Engineer: What surface does this nanobody cover on its target, the PRC barrel domain of ribosome maturation factor RimM from Nitrosospira multiformis?

Target sequence: EEGYYWSDLIGLAVINLQGEVLGKVAGLLETGANDVLQVQNPEETERLIPFIDQVIIKVDLAAGRITVDWGLDY

Starting nanobody: QLQLVESGGGLVQAGGSLRLSCTASGSYHAAGWFRQGPGKEREFVAYIFLKYDLIYYADSVKGRFTISRDNAKNTLYLQMNSLKSEDTAVYYCAAAPGGDGEISVWGKGTRVTVSS

Modelled complex:
């Protein structure tokens, strides 16, 4: 299959477009068509972020980060 | 100060149906249901992201469970059909109040027991 393995995402830093660090990938929820990232700050509870094109801007394995369009919008 | 109040749990025979409710005291960006069965870790059941109208289900419940909202009542529902003994668990409502996706509010849980 094409692309990266889901295990390659574990531990990547998740950073939003505003430069805020949302945590690191701790896992993925089992779903049907689209996956959901479990993003965990070591001192806080997990965040769930949908792994869809509208949200996932770039997966950069070499840099160790995922850039997302995610966060508080007002 | 978001609070979640669950209801609807109980004893039901296999093949039966049950509807769980979760009434919230305020707004949130995402919310859903998790469950913890005897001797197991808590697991994802169903989740909704309001911004994108995205709904996700665990493979084990897909086609049998339906998550929905009543916006006027600020209430999240989980309709559970074709129940199996493996669905026996404490079901928790959980919410991410902020847009950053952090799940920081949990209900006390409601027990569902499916008898054979």
């Amino acid at each position: 299959e094409e692309g990266y393995y889901w295990s390659d995402l574990i531990g990547l830093a998740v950073i939003n477009l505003q430069g805020e660090v949302l945590g690191k990938v701790a896992g993925l929820l089992e779903t049907g068509a689209n996956d959901v990232l479990q993003v965990q700050n070591p001192e806080e509870t997990e965040r769930l972020i949908p792994f869809i094109d509208q949200v996932i801007i770039k997966v950069d394995l070499a840099a160790g980060r995922i850039t997302v369009d995610w966060g508080l919008d007002y | 100060q978001l609070q979640l109040v669950e209801s609807g749990g109980g004893l039901v025979q296999a093949g039966g149906s049950l509807r769980l409710s979760c009434t919230a005291s305020g707004s949130y960006h995402a919310a859903g249901w998790f469950r913890q069965g005897p001797g197991k870790e808590r697991e994802f059941v169903a989740y909704i992201f309001l911004k994108y109208d995205l709904i996700y289900y665990a493979d084990s419940v897909k086609g049998r469970f339906t998550i929905s909202r009543d916006n006027a009542k600020n209430t999240l529902y989980l309709q559970m059909n074709s129940l199996k003994s493996e669905d026996t668990a404490v079901y928790y409502c959980a919410a991410a109040p902020g847009g950053d996706g952090e799940i920081s509010v949990w209900g006390k849980g409601t027990r569902v027991t499916v008898s054979s």

Analyst: It covers a hydrophobic patch formed by target Val36, Leu48, Pro50 and Trp70, with binder Phe49 against all of them. Charged target residues, including Arg47 and Asp73, lie around it, and the binder loop from Gly99 to Ile103 hydrogen-bonds along its edge. Numbering is sequential along each chain, not by an antibody scheme. Every structure and effect on binding here is computed by a predictive model, not measured.

Engineer: Binder Leu54 rests on target Pro50. What is the predicted effect of L54M on complex formation?

Analyst: Complex formation is predicted to be strongly disfavoured, so the starting nanobody remains the working design. No reliable bound structure emerges. Branched leucine may fit against the proline ring better than flexible methionine does.

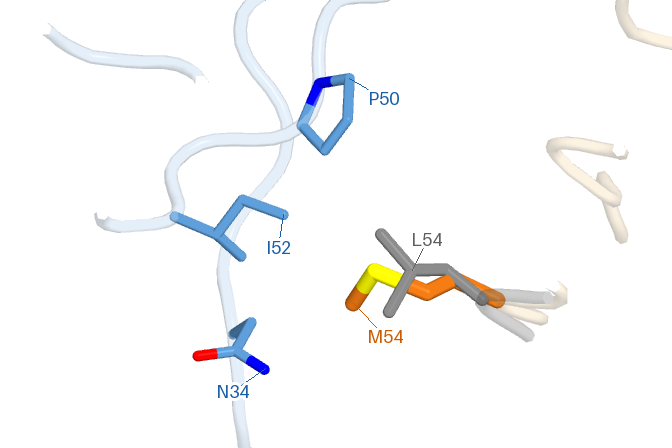
L54M beside target Asn34, Pro50 and Ile52, with the old side chain gray, the new one orange and target residues blue. These views use one predicted model apiece and draw its polar contacts as dashes; the text follows the consensus of the predictions, so the two can differ.

Engineer: Binder Lys51 forms a salt bridge with target Asp73, and binder Gly101 shares a backbone hydrogen bond with target Leu48. Might a candidate with K51R and G101Y bind more poorly?

Analyst: Yes, much poorer binding is expected, and the binder cannot be placed with confidence. Tyrosine could crowd the backbone pairing, but the two substitutions are not separated here.

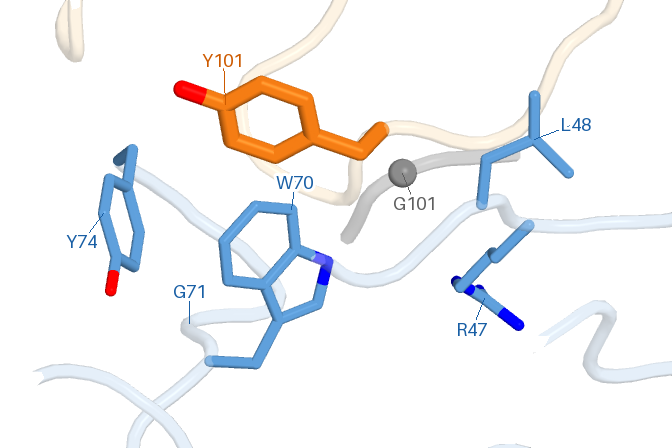
G101Y with target Arg47, Leu48, Trp70, Gly71 and Tyr74.

Engineer: Were the binder to carry K51N and G101Y, at those same contacts, how would it fare against the working design?

Analyst: Likely worse, again without a dependable structure. Asparagine removes the charge that pairs with target Asp73. G101Y is common to both candidates, which casts suspicion on it without proving anything.

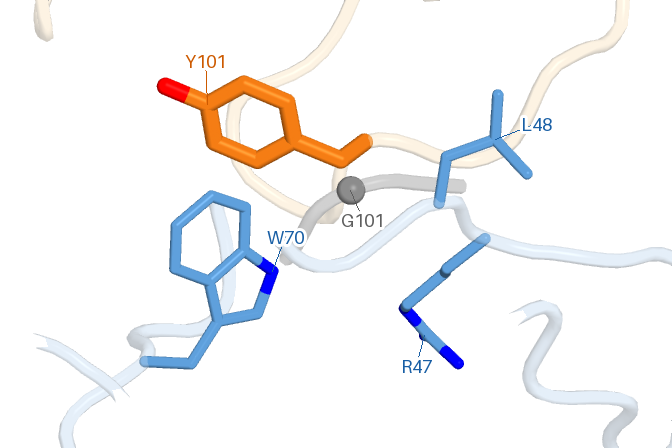
G101Y with target Arg47, Leu48 and Trp70.

Engineer: Binder Asp100 has a salt bridge to target Arg47 and backbone hydrogen bonds to that arginine and target Trp70. Weaker or stronger with D100N?

Analyst: Weaker, by prediction, with the new contacts uncertain. Asparagine keeps roughly the shape but drops the charge, so the acid probably helps in this version of the loop.

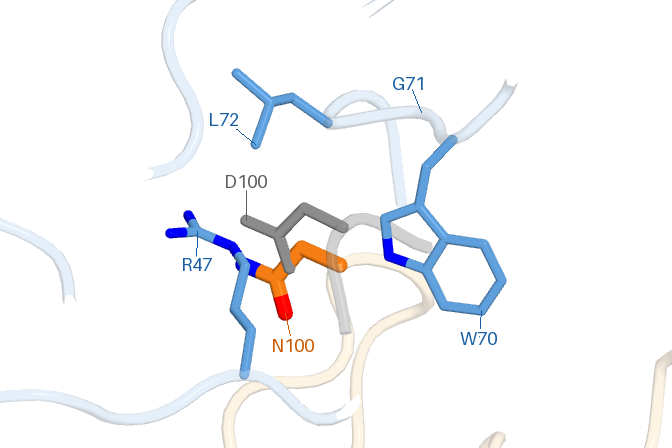
D100N with target Arg47, Trp70, Gly71 and Leu72.

Engineer: Predict the outcome of D100A with G101Y, where the old residues hold target Arg47, Trp70 and Leu48.

Analyst: Complex formation is predicted to be heavily disfavoured, and no trustworthy arrangement appears. Losing the salt bridge and replacing a flexible glycine could each unsettle the loop.

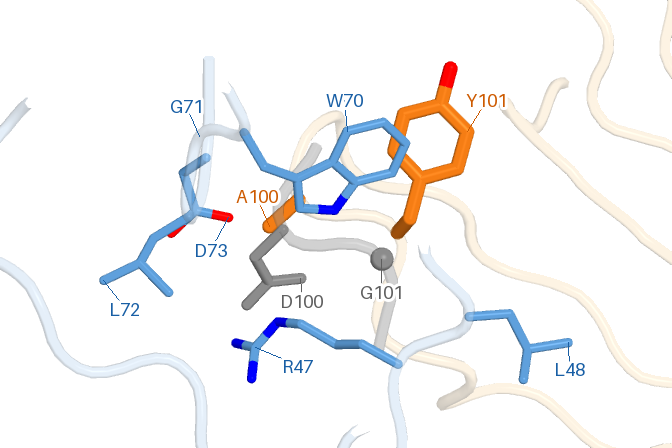
D100A and G101Y with target Arg47, Leu48, Trp70 and Asp73.

Engineer: Binder Phe49 lies against target Val36, Leu48, Pro50 and Trp70. Might F49W be expected to bind more poorly?

Analyst: Yes, poorer binding is expected. Its contacts cannot be read reliably, but the larger indole may be too bulky for a patch that phenylalanine already fits.

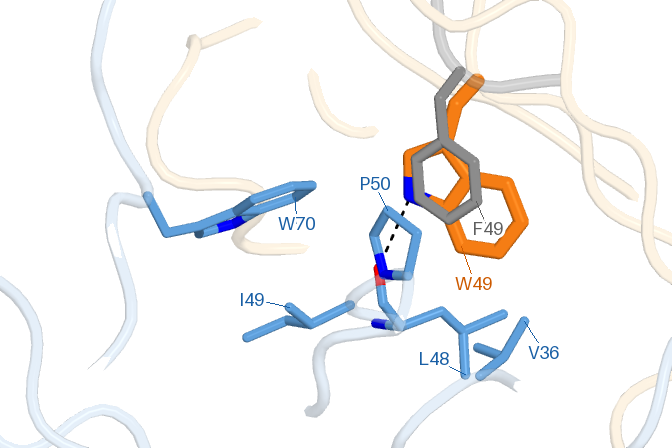
F49W among target Val36, Leu48, Ile49, Pro50 and Trp70.

Engineer: Binder Leu54 touches target Pro50, and the backbone of binder Gly99 hydrogen-bonds to target Trp70. How would a candidate carrying L54W and G99I fare?

Analyst: Likely worse than the working design, and its placement is unresolved. Both substitutions add bulk at existing contacts, so either could interfere.

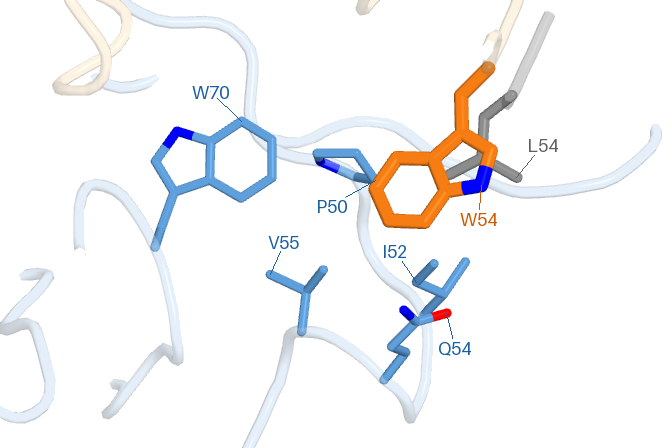
L54W with target Pro50, Ile52, Gln54, Val55 and Trp70.

Engineer: Binder Gly101 pairs with the backbone of target Leu48. Binder Glu102 touches and hydrogen-bonds to target Thr45 and forms a salt bridge with target Arg47. Weaker or stronger with G101D and E102N?

Analyst: Far weaker, as modelled, with no convincing complex. Aspartate restricts the backbone more than glycine, and asparagine has less reach than glutamate; either might matter. The working design is still the starting sequence.

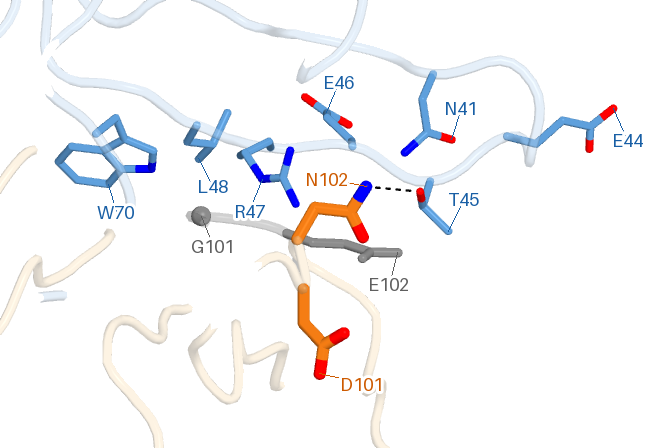
G101D and E102N with target Thr45, Glu46, Arg47 and Leu48.

Engineer: Binder Ala30 has no lasting target contact, while binder Lys51 pairs with target Asp73. What do A30S and K51R together do to complex formation?

Analyst: It is predicted to be favoured, and both enter the working design. Ser30 still has no consistent contact. Arg51 lies against target Tyr74 in place of the salt bridge, and binder Tyr52 gains contact with target Gln54. Arginine's flat guanidinium group suits an aromatic neighbour, which may explain the gain, though Ser30 could contribute indirectly. This also adds to the suspicion of G101Y in its earlier pairing with K51R.

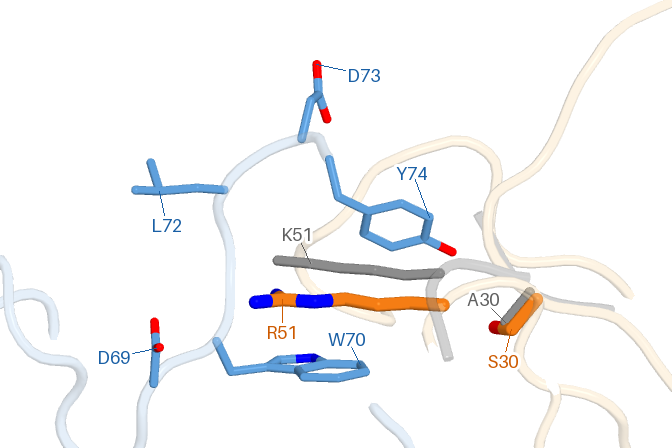
A30S and K51R with target Trp70, Leu72, Asp73 and Tyr74.

Engineer: Binder Tyr52 now sits against target Ile52 and Gln54, and binder Glu102 still engages target Thr45 and Arg47. Might Y52P with E102L bind more poorly?

Analyst: Yes, far poorer binding is expected, with no reliable structure. Proline removes the aromatic surface and constrains the backbone, while leucine cannot make glutamate's polar contacts. Their shares of the loss are unknown.

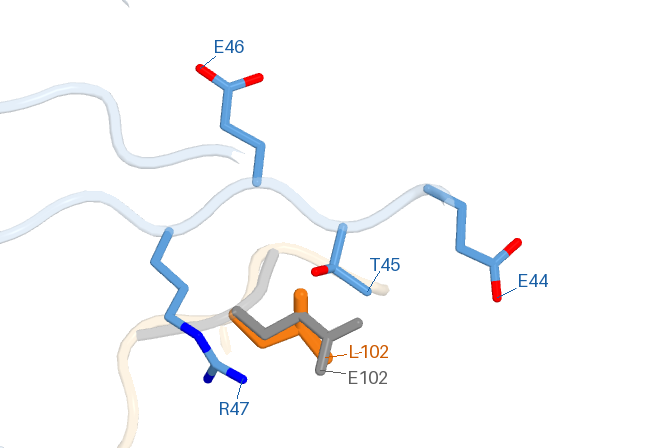
E102L with target Glu44, Thr45, Glu46 and Arg47.

Engineer: Were those same residues changed by Y52G and E102R instead, how would the binder fare?

Analyst: Likely much worse than the working design, and again its position is uncertain. Both candidates remove binder Tyr52, suggesting that its ring matters, but neither separates that from the change at 102.

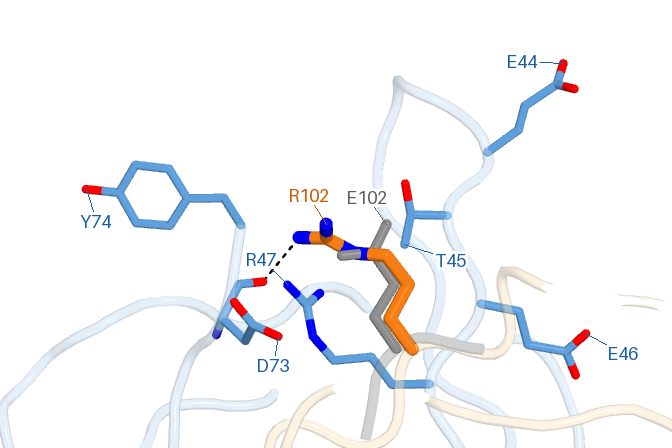
E102R with target Glu44, Thr45, Glu46 and Arg47.

Engineer: Binder Phe49 covers the hydrophobic patch, and binder Asp100 pairs with target Arg47 and hydrogen-bonds through its backbone to target Trp70. Weaker or stronger with F49Y and D100F?

Analyst: Much weaker is the prediction, without interpretable contacts. A hydroxyl may be costly to bury in that patch, and phenylalanine at 100 trades a charge for bulk. Either could be responsible.

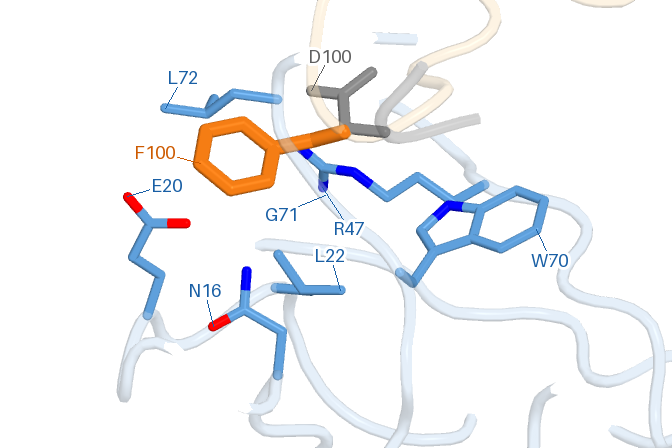
D100F with target Arg47, Trp70, Gly71 and Leu72.

Engineer: Binder His29 leans on target Tyr74, and binder Gly99 only grazes target Trp70, Gly71 and Leu72. Predict the outcome of H29M with G99L.

Analyst: Complex formation is predicted to be disfavoured. Leu99 gains a backbone hydrogen bond with target Gly71 and touches it and target Asp73. However, Met29 has no stable contact, binder Tyr52 leaves target Gln54, and binder Gly101 loses its bond to target Leu48. The local gains apparently fail to repay these losses.

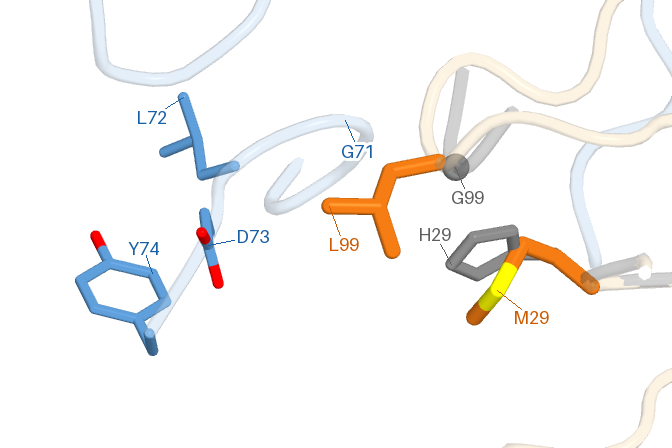
H29M and G99L with target Gly71, Leu72, Asp73 and Tyr74.

Engineer: Binder Gly98 makes no persistent contact. Binder Ile103 pairs with the backbone of target Glu46 and rests on target Leu48. Might G98I with I103L bind more poorly?

Analyst: No, it is expected to bind better, and both substitutions join the working design. Ile98 finds no regular partner, and Leu103 keeps isoleucine's contacts. Binder Asp100 actually loses its salt bridge to target Arg47 and its bond to target Trp70, and binder Gly101 loses its bond to target Leu48. The contacts do not explain the gain; a change in loop shape is one possibility.

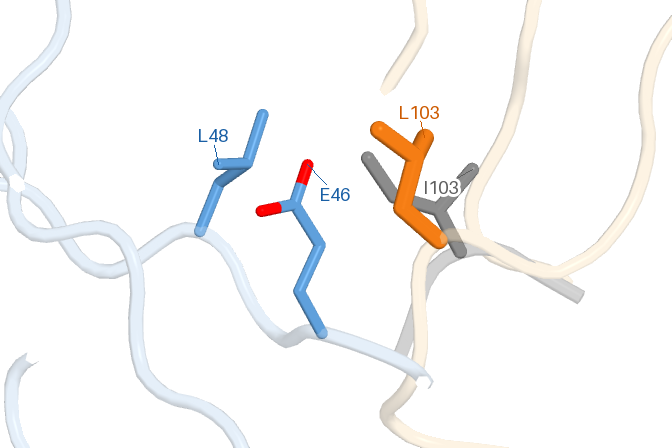
I103L with target Glu46 and Leu48.

Engineer: Binder Leu54 still meets target Pro50. Binder Glu102 now hydrogen-bonds to target Asn41 and Thr45 while pairing with target Arg47. How would L54W with E102G compare with the working design?

Analyst: Likely far worse, with no credible bound arrangement. Tryptophan may overfill the space by the proline, and glycine gives up all side-chain contact at 102.

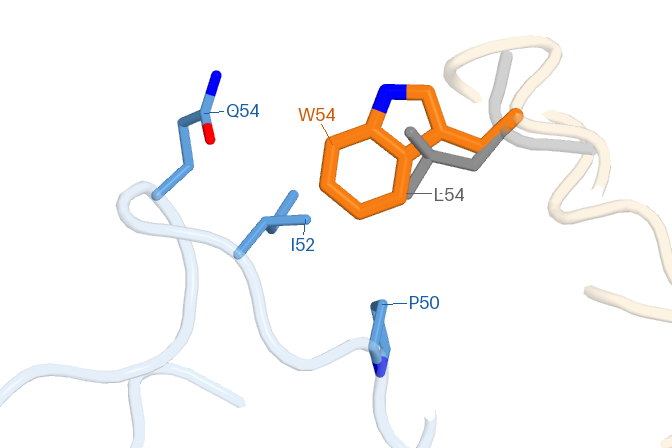
L54W, laid onto the earlier design's pose, with target Pro50, Ile52 and Gln54.

Engineer: Binder His29 touches target Tyr74, and binder Phe49 spans target Val36, Leu48, Pro50 and Trp70. Weaker or stronger with H29L and F49W?

Analyst: Far weaker, as computed. Leu29 keeps the tyrosine contact. Trp49 hydrogen-bonds to the backbone of target Leu48 but loses target Trp70, and the binder shifts. Its Phe44, Tyr52 and Tyr56 find new neighbours while losing target Thr31, Gln54 and Val36, respectively. Since F49W alone is also unfavourable, the larger ring plausibly displaces the surrounding interface.

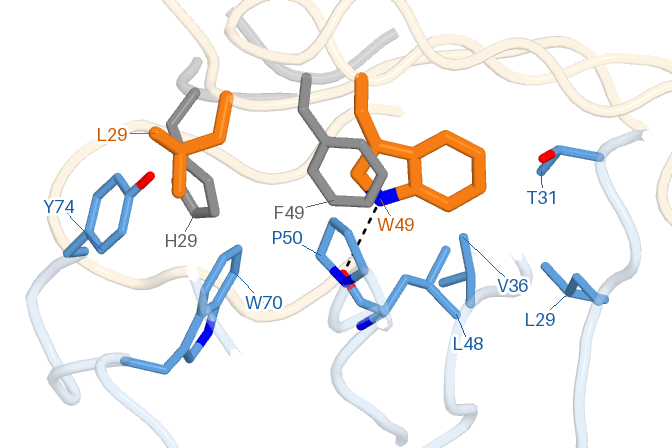
H29L and F49W with target Val36, Leu48, Pro50, Trp70 and Tyr74.

Engineer: Binder Glu102 has its hydrogen bonds to target Asn41 and Thr45 and its salt bridge to target Arg47. What is predicted for E102R alone?

Analyst: Complex formation is predicted to be favoured, and the working design takes it up. Arg102 forms a salt bridge with target Glu44 and lies along target Thr45, Glu46 and Arg47. The new pairing and packing seem to outweigh the like charge of nearby Arg47. This points to Y52G as the trouble in the earlier pair, although the surrounding loop has changed since.

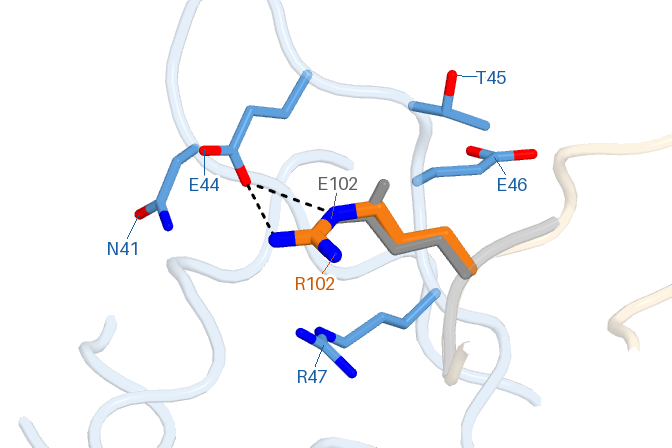
E102R with target Asn41, Glu44, Thr45, Glu46 and Arg47.

Engineer: Binder Asp100 now only brushes target Asp73, and binder Leu103 holds target Glu46 and Leu48. Might D100R with L103I bind more poorly?

Analyst: Yes, much poorer binding is expected, with no dependable structure, so neither is kept. Isoleucine at 103 makes the same contacts in earlier designs, leaving D100R the likelier cause. Another positive charge near binder Arg102 and target Arg47 may be too much, but it is not tested alone.

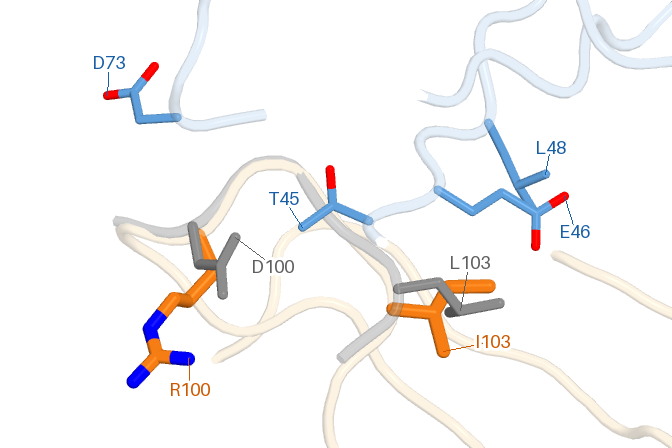
D100R and L103I with target Thr45, Glu46, Leu48 and Asp73.

Engineer: Which design comes out best overall?

Analyst: The one carrying A30S, K51R, G98I, E102R and I103L. It is predicted to bind far better than the start, and its interface is modelled with confidence.

Its sequence: QLQLVESGGGLVQAGGSLRLSCTASGSYHSAGWFRQGPGKEREFVAYIFLRYDLIYYADSVKGRFTISRDNAKNTLYLQMNSLKSEDTAVYYCAAAPIGDGRLSVWGKGTRVTVSS

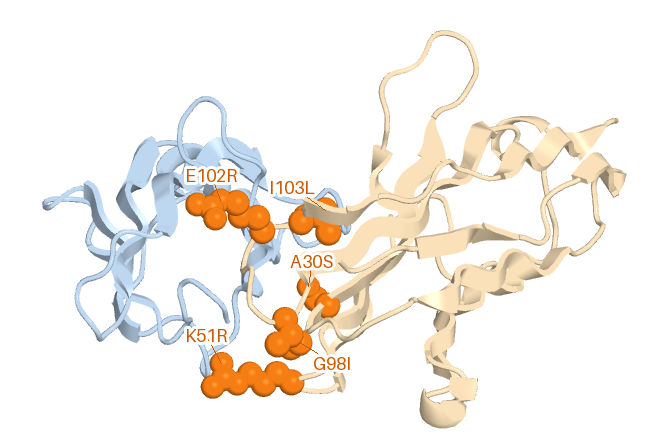
The whole final complex, with the target pale blue, the binder pale orange and side chains that differ from the start as orange spheres.

Engineer: What does this target want from a binder?

Analyst: The predictions favour a closely fitted hydrophobic centre: phenylalanine at binder position 49 over target Val36, Leu48, Pro50 and Trp70, leucine at 54 against target Pro50, and probably tyrosine at 52 against target Ile52, Gln54 and Val55. Binder Phe44, Tyr47 and Tyr56 extend that surface, though none is varied here.

At the rim, they favour arginine at 102 reaching target Glu44. The best design also sets His29 and Arg51 against target Tyr74, and Leu103 on target Leu48 with its backbone paired to target Glu46. Support for those side chains, as for Ser30 and Ile98, comes only from paired substitutions.

The predictions argue against tryptophan at 49, methionine at 54 and asparagine at 100, each unfavourable alone. Every candidate that replaces binder Tyr52, Gly99, Asp100 or Gly101 also fares worse, mostly with another change alongside. They therefore favour keeping that tyrosine, the loop's aspartate and its flanking glycines, and avoiding extra bulk in the hydrophobic centre.